Scientist: The target is a metal-sensitive transcriptional regulator from the Terrabacteria group: MKCDITIVNRLKRTQGQVNGVLKLIDNQASCEDIVTQLKAIRSSVDRVIGLITTSNLVQKIEEINKVDLEGIDEALNLLIKSI

The starting design is a 94-residue minibinder: SSEENERMYKFLEDLIEKMGELDKEKEEKKESGEYDPEEFKAKARKIFREVAKKRGIPEDDAEKMEDSIELFFGPGGFAAYKAVLEAIMAKLKQ

Predicted starting complex, target first:
């Protein structure tokens, strides 16, 4: 599996979320608000990991069985996005 | 081939069943405060290899797929793992 532009764009969004947390701290937001935003960041990273892991599994099954699982990338992307 | 797809389909089906059993154990251990993630990752790898061997998946091929268990331990847990495997299974039948 290749780490393509989709992965980069998701990581750039996560970078923006981290910067947003730093601004919350500067504005004296509550610790509970900060934790809530950190949990959102963790979820975003976990979705990237899920996407990469899923793509690797599909690629290996395609190699092992010599098949093309056409259309599966779109379905899996939607599934990982909904987690 | 059709025969290889059927073998992979049945492997994934058995894997869902066995990992579902592990998920029940994992949730019980989490409730009791006895959950050890590394212990459960070792159990998941053992299940993966045993199911692969039962279904005749060569050991080298199983090793290539085994890292997929990381999805089971990810944010969607067993539900996400099952859904991914079922999507692959649906495509193998087409």
């Amino acid at each position: 599996m290749k780490c393509d532009i989709t992965i980069v764009n998701r990581l750039k969004r996560t970078q923006g979320q981290v910067n947003g947390v730093l601004k919350l701290i500067d504005n004296q937001a509550s610790c509970e608000d900060i934790v809530t935003q950190l949990k959102a960041i963790r979820s975003s990273v976990d979705r990237v990991i899920g996407l990469i892991t899923t793509s690797n599994l599909v690629q290996k099954i395609e190699e092992i069985n010599k098949v093309d699982l056409e259309g599966i990338d779109e379905a899996l992307n939607l599934l990982i996005k909904s987690i | 081939s059709s025969e290889e797809n059927e073998r992979m389909y049945k492997f994934l089906e058995d894997l869902i069943e066995k990992m579902g059993e592990l998920d029940k154990e994992k949730e019980e251990k989490k409730e009791s405060g006895e959950y050890d993630p590394e212990e459960f990752k070792a159990k998941a790898r053992k299940i993966f290899r045993e199911v692969a061997k039962k279904r005749g998946i060569p050991e080298d091929d199983a090793e290539k797929m085994e890292d997929s268990i990381e999805l089971f331990f990810g944010p969607g847990g067993f539900a996400a793992y099952k859904a991914v495997l079922e999507a692959i299974m649906a495509k193998l039948k087409q």

How does it sit on the target?

Colleague: All the structures and binding effects here are computed, not measured. On binder helix 1, M8 lies against target I61, I64 and N65, while E4 and N5 hydrogen-bond to that asparagine. On binder helix 3, D61, K64, M65 and S68 cover target L57, K60, I61 and I64. The binder's loop residue P75 meets target D46 and I83. Binder helix 4, including V84, I88 and K91, rests on a largely hydrophobic surface that includes target V58, L69, I72, L76 and L79.

Scientist: For the M8Q+K91W variant, which way does binding move?

Colleague: Predicted binding deteriorates sharply. Binder M8 loses a hydrophobic side chain suited to target I61 and I64, and bulky tryptophan replaces a lysine that touches target L69 and I72 and hydrogen-bonds to the backbone of target E70. No reliable pose emerges, so either change could be responsible.

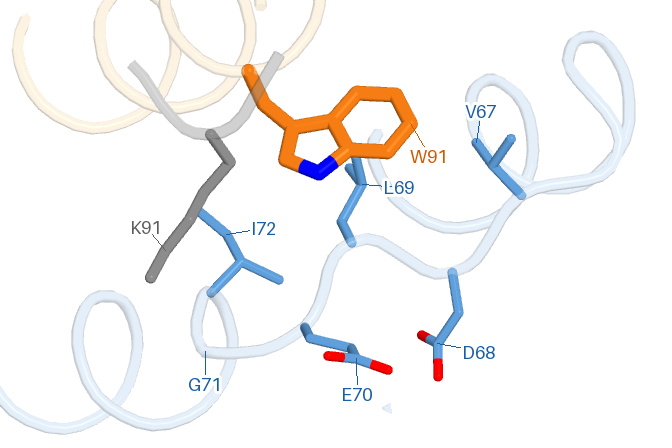
Binder K91W near target L69, E70 and I72, with the old side chain gray, the new one orange and target residues blue. Throughout, dashed lines are the polar contacts of just the one model drawn; the discussion ignores those that don't recur across predictions.

Scientist: What's M8K+L85F likely to do to binding?

Colleague: It is predicted to diminish it greatly. Lysine brings a charge to where binder M8 meets the target's isoleucines, and phenylalanine enlarges binder L85, which only grazes target L57. Burying a charge is usually costly, but without a trustworthy complex that remains an inference.

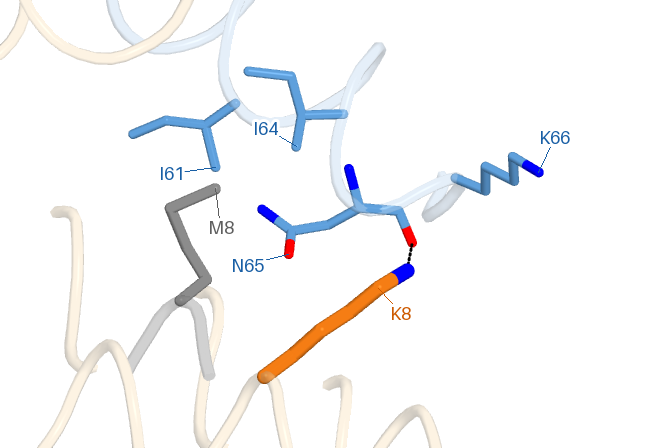
Binder M8K near target I61, I64 and N65.

Scientist: Does the D61E+L92A variant lose affinity?

Colleague: Yes, the predicted loss is large. Binder D61 rests against target I64, and binder L92 brushes target N65 and L69. The variant cannot be placed with confidence, and those modest contacts don't explain such a drop.

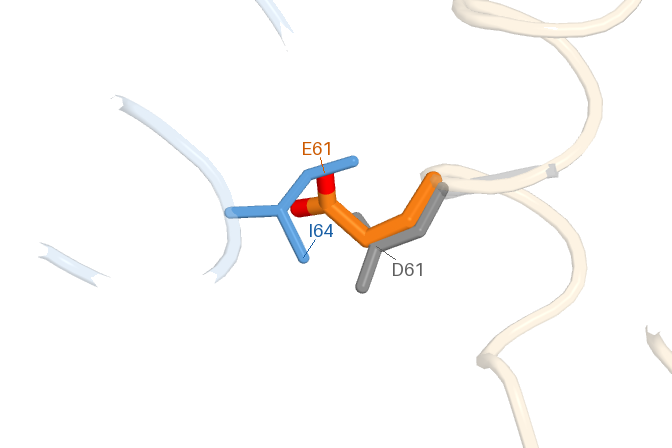
Binder D61E beside target I64, with the variant laid onto the earlier design's pose.

Scientist: What does D61N+L71F do to affinity?

Colleague: It raises predicted affinity, and this variant becomes the current lead. Binder N61 keeps the contact with target I64 while shedding a charge. Binder L71 only skims target G50, T54 and I80, whereas phenylalanine settles against G50, L51 and T54, plausibly using the room beside glycine. Binder L12, F48 and D67 also gain contacts, though others go, including binder P75 with target D46. Neither substitution can take sole credit.

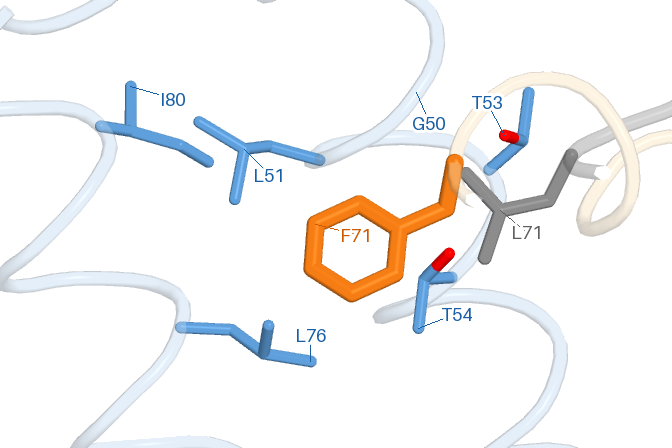
Binder L71F near target G50, L51 and T54.

Scientist: Explain what F73A+G74I does to binding.

Colleague: It enhances modelled binding, so both substitutions join the current lead. Binder position 73 has no lasting target contact before or after. Binder G74 has none either, but isoleucine there reaches target D46, R47 and I83, and binder F71 now meets target L76 and I80 while leaving L51. The added nonpolar packing is a plausible cause, although F73A may contribute indirectly.

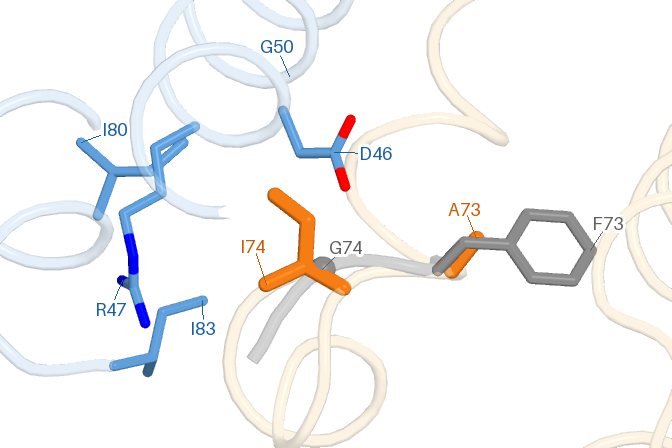
Binder F73A+G74I with target D46, R47 and I83.

Scientist: Suppose S68T+I74G were present. Would this be a poorer binder?

Colleague: Yes, it is predicted to be poorer. Binder T68 keeps serine's contact with target L57 and forms a hydrogen bond to target T54. Glycine at binder position 74, however, gives up target D46, R47 and I83. That loss probably outweighs the new bond, even with binder P75 moving against target R47.

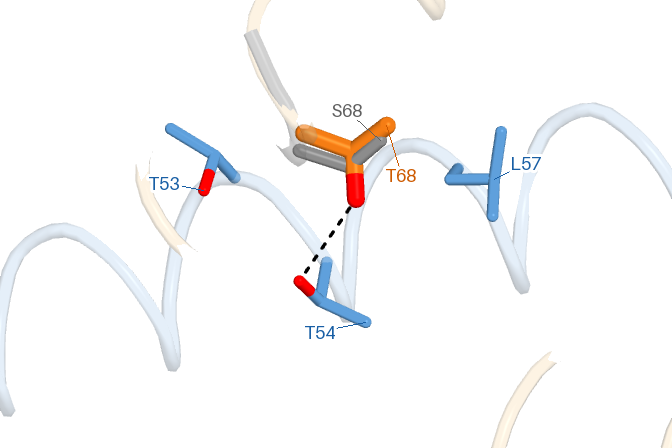
Binder S68T near target T53, T54 and L57.

Scientist: In which direction does L12M+K64G+I88M+K91E shift binding?

Colleague: Steeply downward in the prediction. Binder M88 adds target L57 and V58 to its contacts, binder E91 still touches target L69, and K64G removes a positive charge near target K60. But glycine also abandons the packing there, binder M12 scarcely reaches target I61, and binder F48 and S68 lose target L57 and T54, respectively. Broader contact at one position need not improve the whole interface.

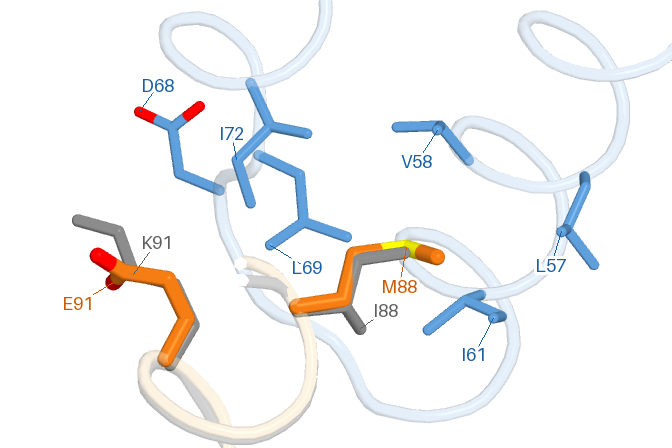
Binder I88M+K91E near target L57, V58, I61, L69 and I72.

Scientist: What is M65V+I88L likely to do?

Colleague: It is expected to weaken binding a great deal. Binder M65 spans target L57, K60 and I61, and the shorter valine misses I61. Binder L88 retains isoleucine's partners and adds target V58, yet binder F48, N61 and S68 each lose a contact. The pair may disturb how the helices seat together.

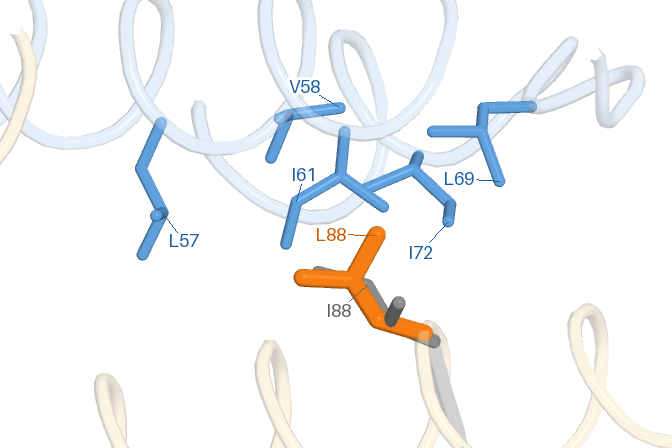
Binder I88L near target V58, I61, L69 and I72.

Scientist: Does F71W+G76I cost the binder affinity?

Colleague: Yes, a great deal of computed affinity. Binder W71 keeps target G50, T54 and L76 but loses phenylalanine's contacts with target I80 and I83. Binder I74 also loses target I83, and binder I76 finds no stable partner. Tryptophan may be too large, or the loop may need glycine's flexibility.

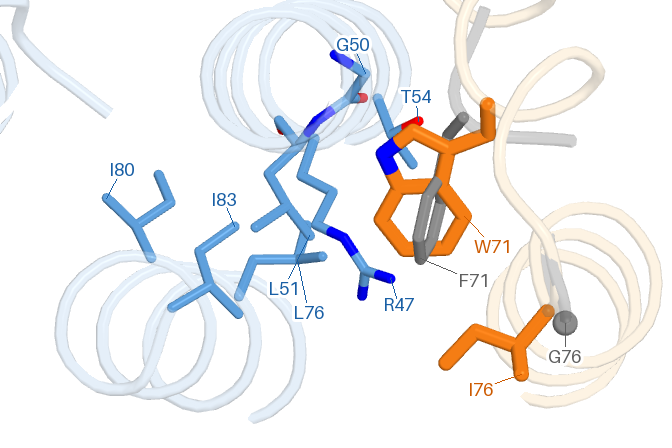
Binder F71W+G76I with target G50, T54, L76, I80 and I83.

Scientist: What happens to affinity with L12Y+N61D+K64F+V84L?

Colleague: It is expected to fall sharply, and no dependable pose is found. In the current lead, binder L12 touches target I61, binder N61 and K64 touch target K60, and binder V84 lies lightly against target residues including V58 and L76. The larger side chains could crowd this surface, but their effects can't be separated from that of the restored aspartate.

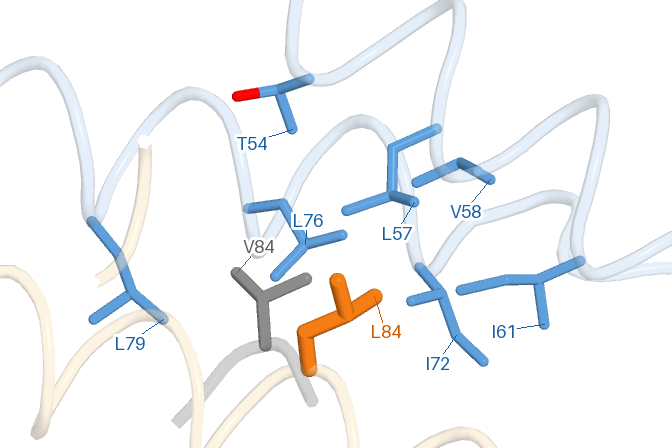
Binder V84L near target T54, V58, I72, L76 and L79.

Scientist: Explain how E70D+I74F affects binding.

Colleague: It impairs predicted binding. Binder E70 lies against target I49, which the shorter aspartate hardly reaches. Binder F74 keeps target D46 but lacks isoleucine's contacts with target R47 and I83. A branched aliphatic group may fit there better than a flat ring, though both substitutions give up packing.

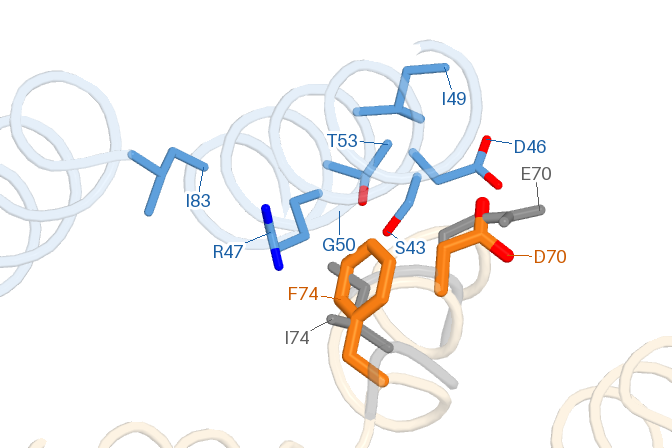
Binder E70D+I74F with target D46, R47, I49 and I83.

Scientist: Suppose it carried E70I+Y81L. Would it bind less well?

Colleague: Yes, far less well in the model. Binder position 70 loses target I49, and binder position 81 loses its faint contact with target T54 and L57. New contacts appear, including a hydrogen bond from binder S68 to target N56, but binder L12, F48 and N61 part from target I61, L57 and K60. That suggests a shift into a less favorable fit.

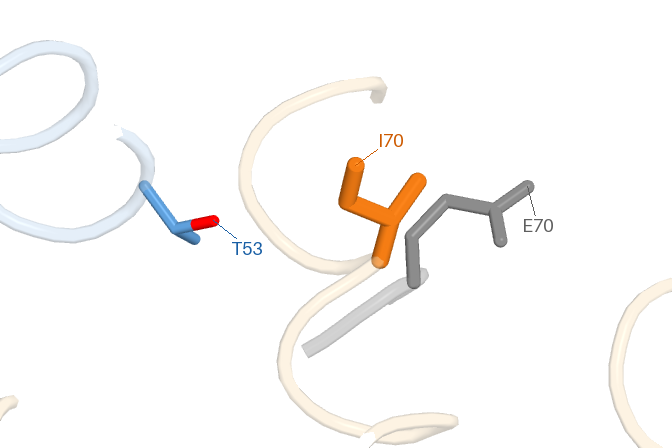
Binder E70I near target T53, with the old binder laid onto the new pose.

Scientist: For E4N+F40I+F71L+K93A, what is the direction of any change?

Colleague: Predicted binding improves, making this the current lead. Binder N4 preserves the backbone hydrogen bond with target N65, and binder positions 40 and 93 have no persistent target contact either way. Binder L71 holds target G50, T54 and I80 but releases L76 and I83, while binder V84 picks up target L76. These contacts don't readily explain the gain, but they show that phenylalanine at binder position 71 is dispensable in this setting.

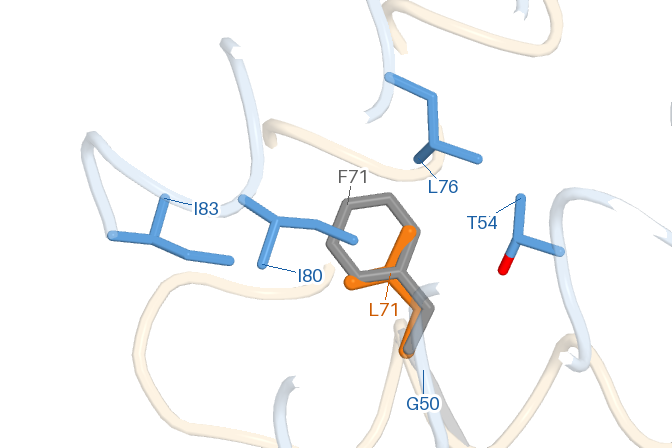
Binder F71L near target G50, T54, L76, I80 and I83.

Scientist: What's the likely effect of N61D+M65Q+I74G+L85I?

Colleague: Predicted binding is much weaker, with no convincing docked arrangement. Polar glutamine replaces binder M65 over target L57 and I61, and glycine removes the side chain that reaches target D46, R47 and I83. Lost hydrophobic packing is a reasonable guess, although the charge at binder position 61 and the altered branching at 85 may also matter.

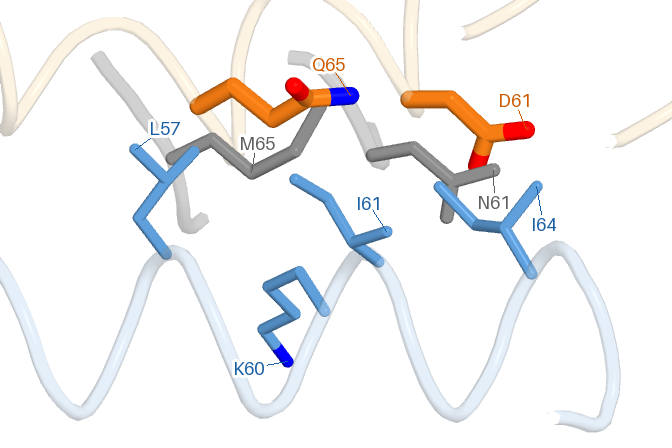
Binder N61D+M65Q near target L57, K60, I61 and I64.

Scientist: Does the M8K+I88V variant lose affinity?

Colleague: Yes, heavily, according to the prediction. Binder M8 and I88 both touch target I61, with binder I88 also covering target L69 and I72. Charging one and shortening the other could undermine that hydrophobic patch from both sides, but the variant's placement is too uncertain to show it.

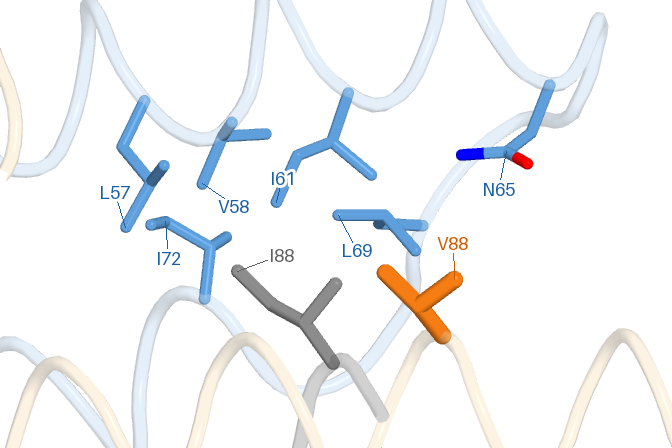
Binder I88V near target I61, L69 and I72.

Scientist: What does M8V+A83I do to affinity?

Colleague: It greatly reduces modelled affinity. Binder V8 still meets target I61 and N65 but falls short of I64, and binder M65 loses target I61. Isoleucine at binder position 83 touches target L79, just as alanine does. Reach may therefore matter alongside hydrophobicity at binder position 8, though A83I could share the blame.

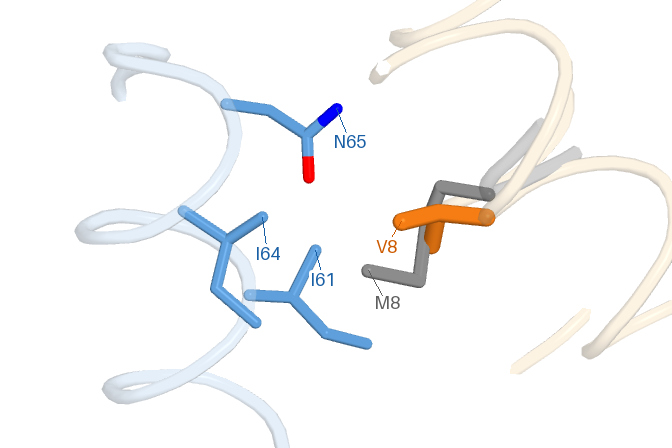
Binder M8V near target I61, I64 and N65.

Scientist: Explain what N5Y+A83V does to binding.

Colleague: It severely impairs predicted binding. Binder Y5 lies against target N65 and V67 but lacks asparagine's hydrogen bond to target N65, and binder N4 loses its bond there too. Binder V83 simply keeps target L79. Despite some new packing elsewhere, binder F48 and S68 lose contacts. The ring seems a poor exchange for those hydrogen bonds, though its effect isn't isolated.

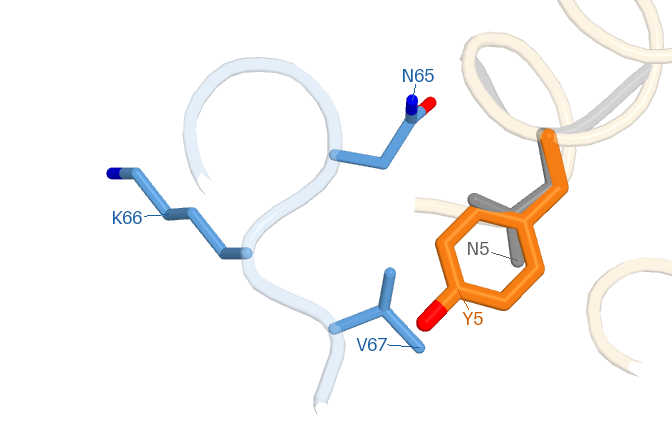
Binder N5Y near target N65, K66 and V67.

Scientist: Suppose L12A+M65L+D67N+A87L were present. Would the binder be poorer?

Colleague: Yes, it is expected to be much poorer. Binder A12 no longer reaches target I61, and binder L65 trades target L57 and I61 for I64. Binder N67 loses aspartate's backbone hydrogen bond with target T53, while binder L87 touches only target I72, as alanine does. Thinner coverage of the target's hydrophobic stripe probably contributes.

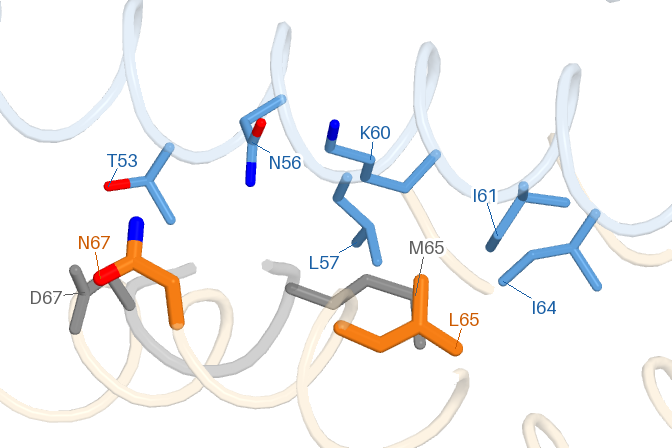
Binder M65L+D67N near target T53, N56, L57, K60, I61 and I64.

Scientist: Which design comes out best overall?

Colleague: The lead reached with E4N+F40I+F71L+K93A, which has a confidently modelled interface and is predicted to bind far better than the start. With binder position 71 back to leucine, its net changes are E4N+F40I+D61N+F73A+G74I+K93A.

Its sequence is: SSENNERMYKFLEDLIEKMGELDKEKEEKKESGEYDPEEIKAKARKIFREVAKKRGIPEDNAEKMEDSIELFAIPGGFAAYKAVLEAIMAKLAQ

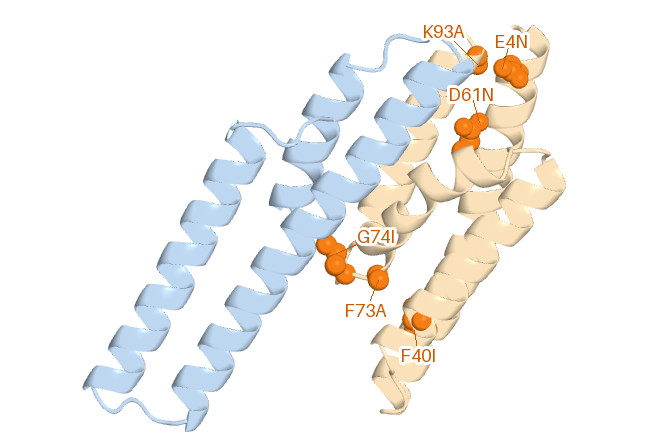
The whole final complex, with the target pale blue, the binder pale orange and side chains that differ from the start as orange spheres.

Scientist: So what does this target want from a binder?

Colleague: The predictions favor closely fitted hydrophobic coverage. Binder M8, L12, F48 and M65 cover the stripe of target L57, I61 and I64, with long, flexible methionines apparently well suited. Binder I88 bridges target I61, L69 and I72, beside the small binder residues A83, V84 and A87. Leucine or phenylalanine at binder position 71 fits over target G50 and T54, and isoleucine at binder position 74 extends the packing to target D46, R47 and I83.

Around that core, they favor keeping the hydrogen bonds from binder positions 4 and 5 to target N65 and from binder D67 to target T53, along with neutral binder N61 beside target I64 and binder E70 against target I49.

They disfavor variants with polar, charged or shorter replacements for either binder methionine, glycine or phenylalanine in place of binder I74, tryptophan at binder position 71, replacements for binder I88, or extra bulk on binder helix 4. Every variant combines substitutions, so these preferences for individual positions remain inferences.